Mutating a nanobody against an ACB domain-containing protein

The target was a eukaryotic ACB domain-containing protein.

Target sequence: MTMADFEAAAAKAKTFTSLSNEQMLDLYKHYKQATVGDCNTDRPGMFDMKGRAKWDAWNSVKGMPQEEAKTKYIAVVNSL

Starting nanobody, numbered sequentially rather than by an antibody scheme: QLQLVESGGGLVQPGGSLRLSCAASGFTFSSIYDAWVRQPHGKGLEYIATINAATGSAYYSDSVKGRFTISRDNAKNTLYLQMNSLKPEDTAMYYCARLVVEDGEFKIYKGQGTQVTVSS

Every structure and binding outcome here came from a prediction, not a measurement.

The first candidate combined F29T and Y33F and ranked better than the start, becoming the incumbent, the design on which further mutations were made. Phe33 lay against the target's Met49, Arg52 and Ala53, just as tyrosine had. Thr29 grazed the target's Asn21, where Phe29 had made no lasting contact. These small differences did not reveal which mutation mattered.

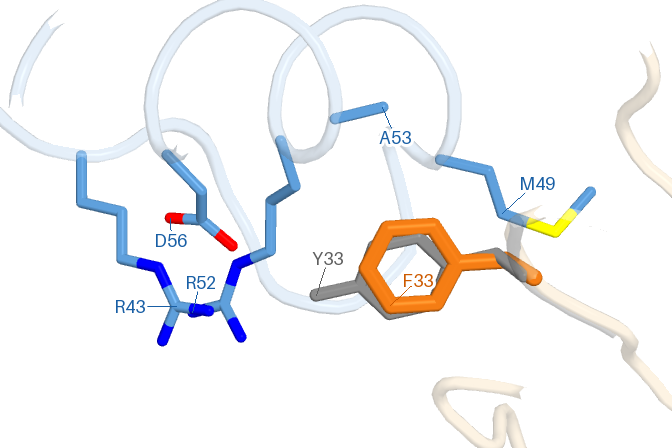
Y33F is shown with the old side chain in gray, the new one in orange, and target residues Arg43, Met49, Arg52, Ala53 and Asp56 in blue. Only one of the repeated predictions is pictured each time, with dashes for its possible hydrogen bonds; only those that persist from model to model count as bonds in the text.

S31T was predicted to impair binding severely and was dropped. Ser31 had only brushed the target's Asn21, yet with threonine the nanobody could not be placed reliably. So light a contact did not explain the cost of one added methyl group.

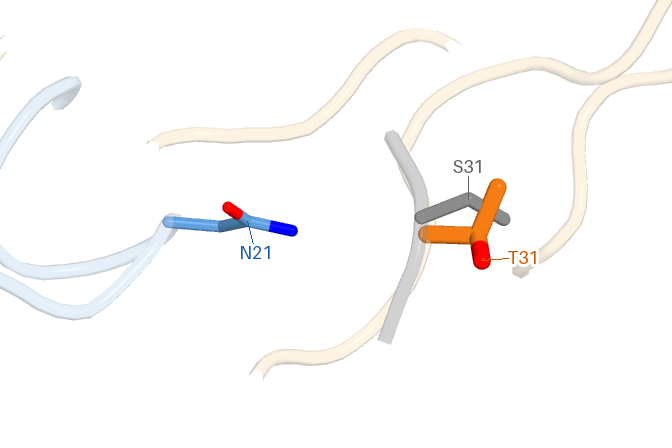
S31T is shown beside the target's Asn21.

With R98W, predicted binding was improved, and the mutation was kept. Arg98 had skimmed the target's Met49, while Trp98 had no consistent target partner. Any benefit of swapping a charge for an aromatic ring was probably indirect, perhaps through the shape of the binding loop that follows.

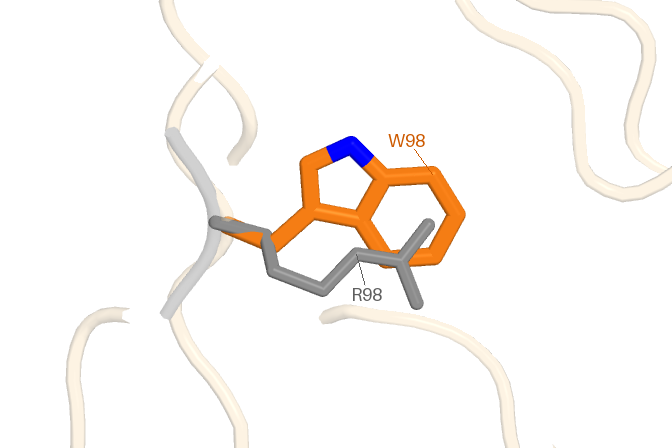
R98W is shown with no target residue close enough to draw.

The candidate carrying V101F and D103G ranked far worse and was discarded. Phe101 kept valine's backbone hydrogen bond to the target's Asn21 and its contacts with Leu19, Asn21 and Met24, but lost Ser20. The nanobody's Ile32 and Phe106 also came away from the target's Leu25, suggesting that the larger ring disturbed nearby packing. Position 103 made only faint contact before and after.

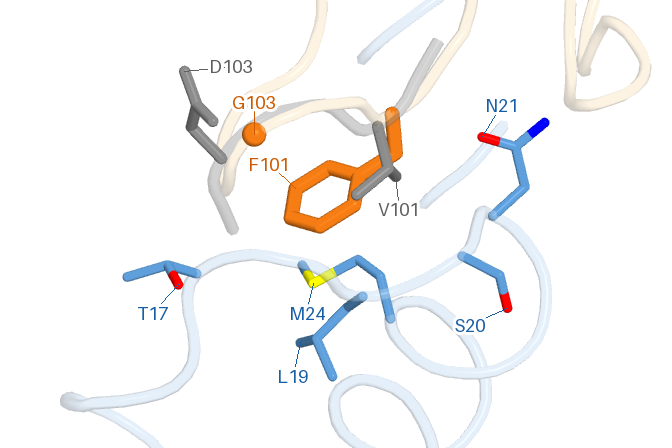
V101F and D103G are shown with target residues Thr17, Leu19, Ser20, Asn21 and Met24.

V100W made the nanobody far less likely to bind, by the model, so the incumbent stayed. Both side chains only grazed the target's Asn21. The bulky indole may have distorted the loop, but the contacts offered no explanation.

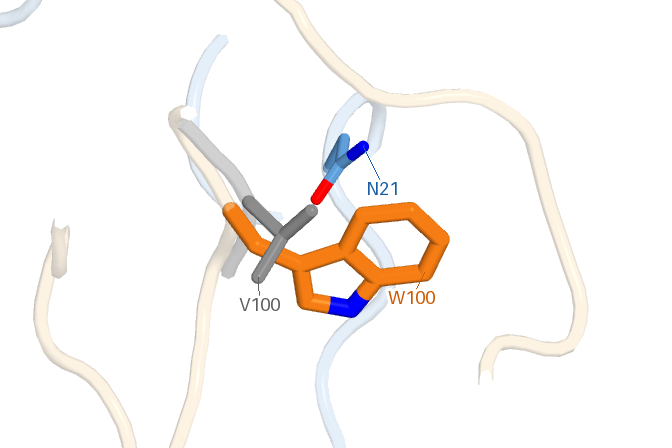
V100W is shown near the target's Asn21.

After T50Y, predicted binding was greatly reduced, and the mutation was rejected. In the incumbent, Thr50 rested on the target's Phe47 and hydrogen-bonded to the backbone of Met46. Tyrosine gave no trustworthy complex, possibly because its ring needed more room than this target loop allowed.

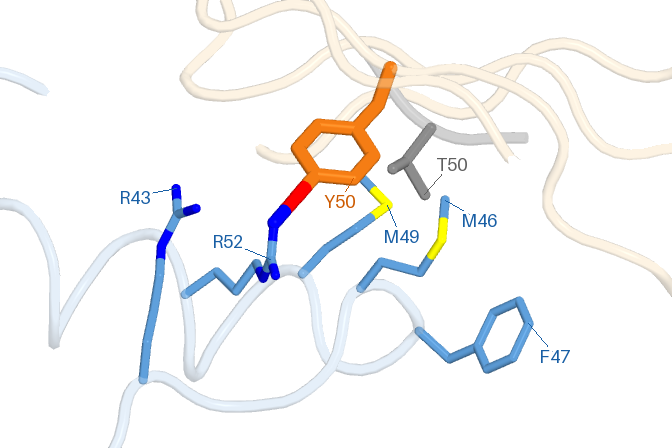
T50Y is shown with target residues including Met46, Phe47 and Met49.

Together, F33Y and S57T were predicted to improve binding, and both entered the incumbent. The restored Tyr33 kept the ring contacts with the target's Met49, Arg52 and Ala53 and added a hydrogen bond to Asp56, whose carboxylate suits a hydroxyl donor. Position 57 had no stable target contact with either residue. The new bond was a plausible cause, although the two mutations were not tested separately.

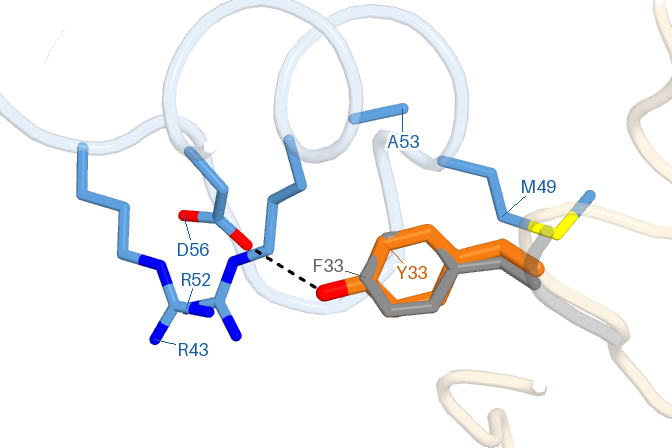
F33Y is shown among target residues Arg43, Met49, Arg52, Ala53 and Asp56.

Pairing I32Y with D103N gave a candidate that ranked far worse and was set aside. Ile32 had fitted against the target's Asn21 and Leu25, while Asp103 lightly touched Phe16 and Thr17. No dependable binding arrangement emerged, so crowding by the tyrosine remained only a guess.

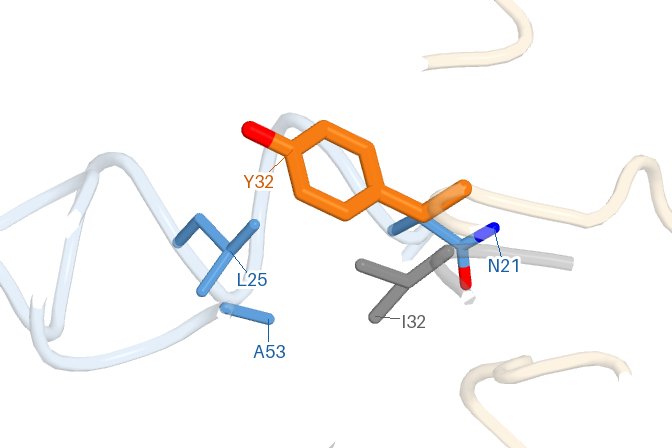
I32Y is shown with target residues Asn21, Leu25 and Ala53.

With V101T and F106Y, predicted binding was reduced, and neither was kept. Thr101 added hydrogen bonds to the target's Asn21 and the backbone of Leu19, but gave up valine's packing against Leu19. Tyr106 met the same target residues as phenylalanine: Met24, Leu25, Lys50 and Lys54. Elsewhere, contacts shifted around the target's Met46 and Phe47, and the nanobody's Tyr33 lost its bond to the target's Asp56. Polar groups must shed water to enter an interface, and the new bonds may not have repaid that cost.

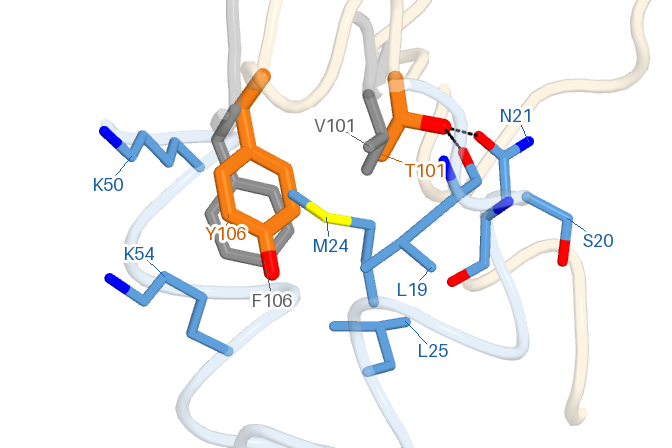
V101T and F106Y are shown with target residues including Leu19, Asn21, Met24, Leu25 and Lys54.

T50G with N52Y ranked worse, leaving the incumbent in place. Asn52 had scarcely reached the target's Asp56, whereas Tyr52 lay against Ala53 and Asp56 and hydrogen-bonded to Asp56 and the backbone of the target's Arg52. Gly50, however, lost threonine's contact with the target's Phe47, and the nanobody's Tyr33 lost its Ala53 contact and Asp56 bond. Despite further new contacts elsewhere, the added tyrosine may simply have competed with Tyr33 for the same patch.

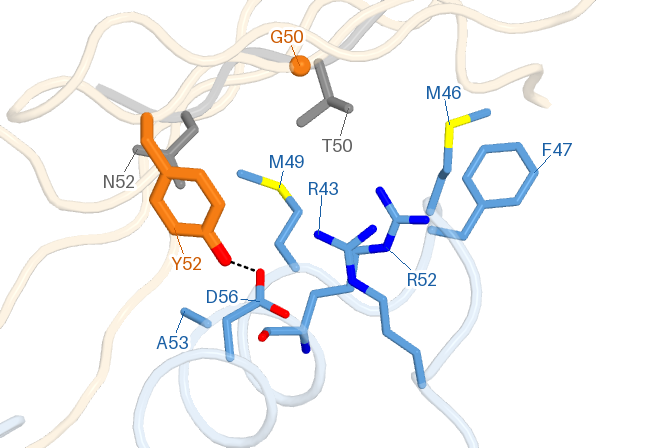
N52Y and T50G are shown with target residues including Phe47, Arg52, Ala53 and Asp56.

G104H and F106Y were jointly predicted to impair binding sharply and were dropped. Gly104 had skirted the target's Phe16, Thr17, Leu19 and Met24, and Phe106 had sat against Met24, Leu25, Lys50 and Lys54. The new complex was too uncertain to interpret. Glycine permits tight turns, so histidine may have strained the loop, though the tyrosine could also have contributed.

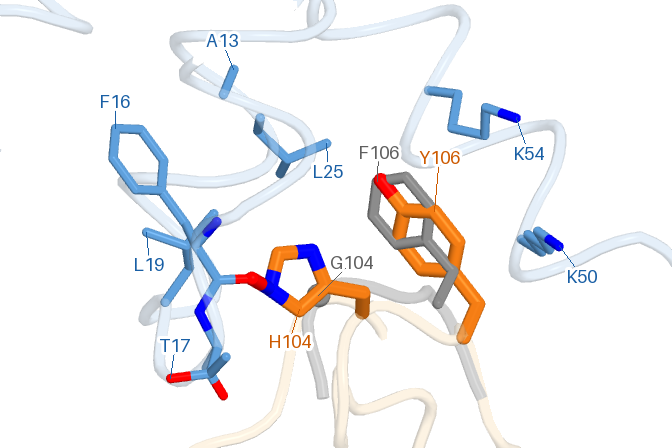
G104H and F106Y are shown with target residues including Phe16, Thr17, Leu19, Leu25 and Lys50.

E102D made the nanobody more likely to bind, by the model, and joined the incumbent. The side chain became one carbon shorter and kept its charge. Neither version engaged the target steadily, so the contacts left this gain unexplained.

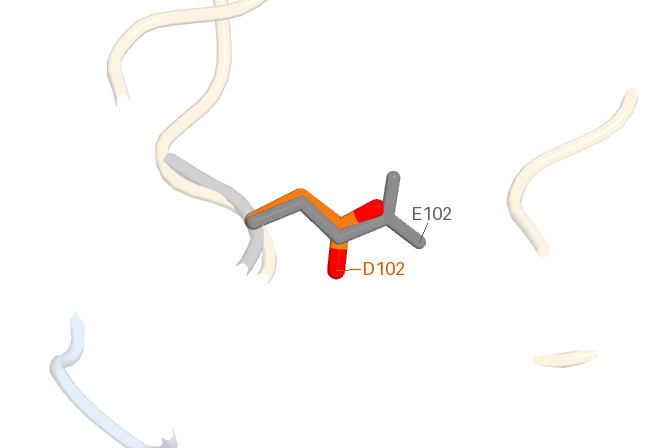
E102D is shown with no target residue within drawing distance.

The combination of Y33F and L99I ranked far worse and was not retained. In the incumbent, Tyr33 now hydrogen-bonded to the target's Arg43 as well as Asp56, and Leu99 pressed against Met49 and Lys50. The candidate could not be positioned with confidence. Phe33 had been tolerated earlier, which cast suspicion on isoleucine's branching near the backbone, but the lost hydroxyl may also have mattered.

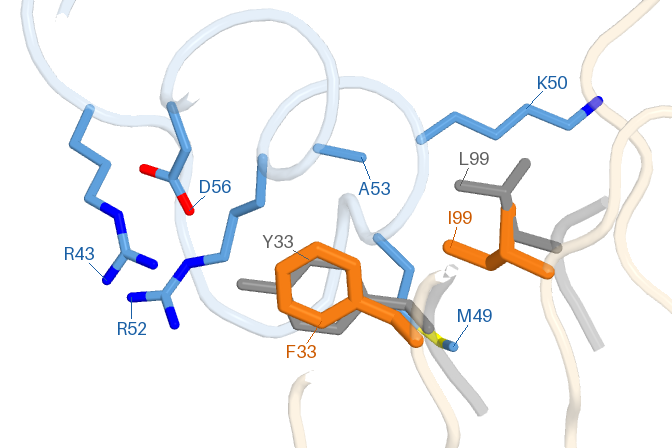
Y33F and L99I are shown with target residues including Arg43, Met49, Lys50 and Asp56.

For T29V plus V101I, predicted binding was strongly reduced, and the incumbent stood. Val29 lost threonine's faint touch on the target's Asn21. Ile101 still met Asn21 and Met24 but lost the Leu19 contact and the backbone hydrogen bond to Asn21, while the nanobody's Ile32 left the target's Leu25. As with V101F, this suggested little room for extra bulk at position 101, although a second mutation again clouded the reading.

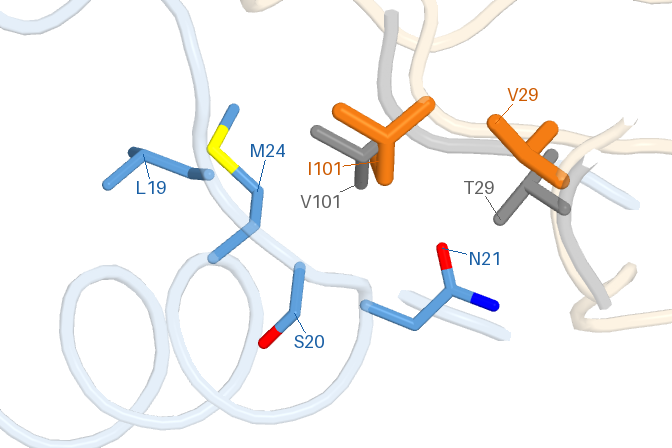
V101I and T29V are shown with target residues Leu19, Ser20, Asn21 and Met24.

D103G alone left predicted binding essentially unchanged and was not adopted. Aspartate and glycine both just brushed the target's Thr17. This pointed to V101F as the likelier cause of the earlier drop with that pair, though the incumbent had changed since then.

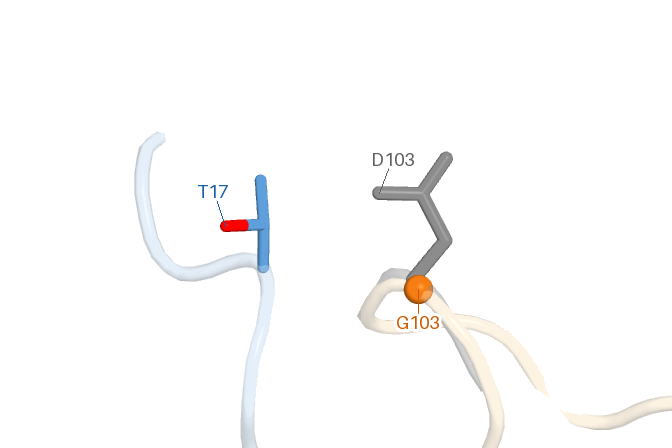
D103G is shown beside the target's Thr17.

The reversion T29F ranked far worse, so threonine stayed. Phe29 lost the light contact with the target's Asn21, although the nanobody's Ser30 gained a hydrogen bond to that residue. This single mutation showed that the predictions favored threonine over phenylalanine here, for reasons the contacts did not make clear.

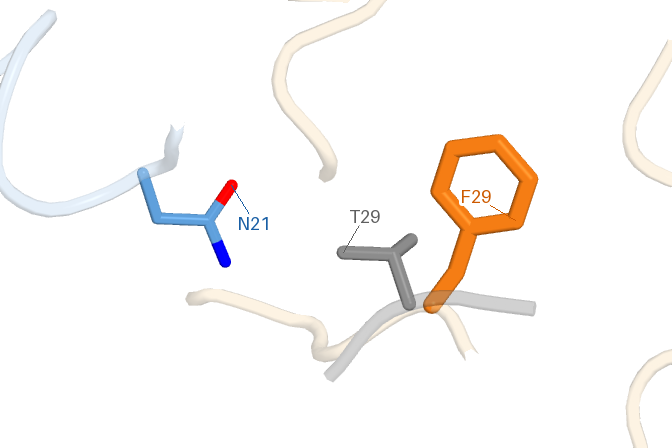
T29F is shown near the target's Asn21.

A35V was predicted to impair binding greatly and was rejected. Both residues touched the target's Met49, but the nanobody's Ser61 lost contact with Phe47 and its Thr50 gained contact with Met46. Two extra methyl groups may have been enough to shift how this target loop was seated.

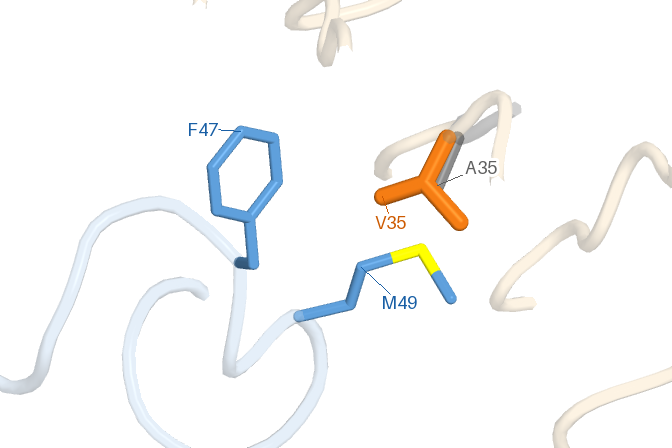
A35V is shown with target residues Phe47 and Met49.

A candidate with T55S and W98R was less likely to bind, by the model, and was passed over. Neither position held a steady target contact before or after. The nanobody's Phe106 gained a backbone hydrogen bond to the target's Lys50, while Tyr33 lost its bond to the target's Asp56. The result agreed with the earlier gain from R98W, without excluding an effect of T55S.

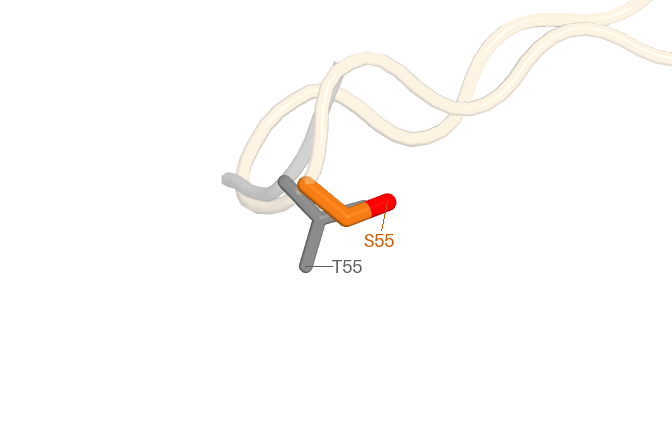
T55S is shown with no target residue near enough to include.

The best design was therefore the incumbent formed by E102D. It carried F29T, S57T, R98W and E102D, and ranked far better than the start, with a confidently predicted interface.

Final sequence: QLQLVESGGGLVQPGGSLRLSCAASGFTTSSIYDAWVRQPHGKGLEYIATINAATGTAYYSDSVKGRFTISRDNAKNTLYLQMNSLKPEDTAMYYCAWLVVDDGEFKIYKGQGTQVTVSS

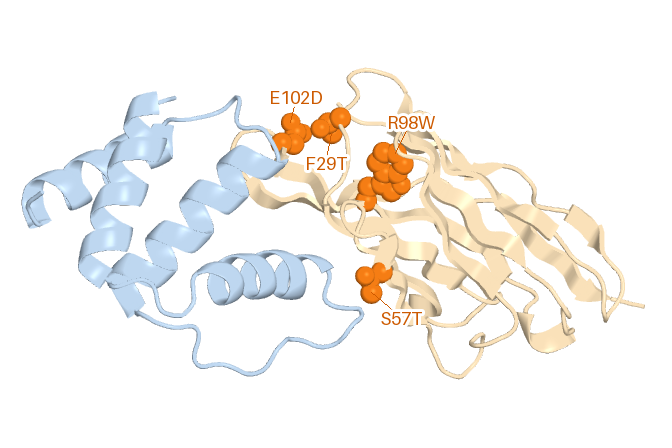
The whole final complex is shown with the target in pale blue, the nanobody in pale orange, and side chains that differ from the start as orange spheres.

The predictions favored a binder that covered two target patches with closely fitting, mostly hydrophobic side chains. At the first, the nanobody's Tyr47, Thr50 and Ser61 met the target's Phe47, Tyr59 met Met46, and Ala35, Leu99 and Ile108 gathered around Met49. Tyr33 supplied a ring against the target's Met49, Arg52 and Ala53, plus hydrogen bonds to Arg43 and Asp56. At the second, the nanobody's Ile32, Val101 and Phe106 covered the target's Leu19, Asn21, Met24 and Leu25, with Phe106 also reaching Lys50 and Lys54. The backbones of the nanobody's Ser30 and Val101 hydrogen-bonded to Asn21.

On the nanobody, the model preferred a small residue at 35, threonine at 50, and Thr29, Trp98 and Asp102 outside the main contacts. Paired mutations gave weaker support for keeping the aliphatic Ile32, Leu99 and Val101, the hydroxyl of Tyr33, the flexible Gly104 and the nonpolar ring of Phe106. The predictions argued against added bulk at 31, 35, 50 and 100, and probably at 32, 101 and 104, and against new hydrogen bonds gained at the expense of existing contacts.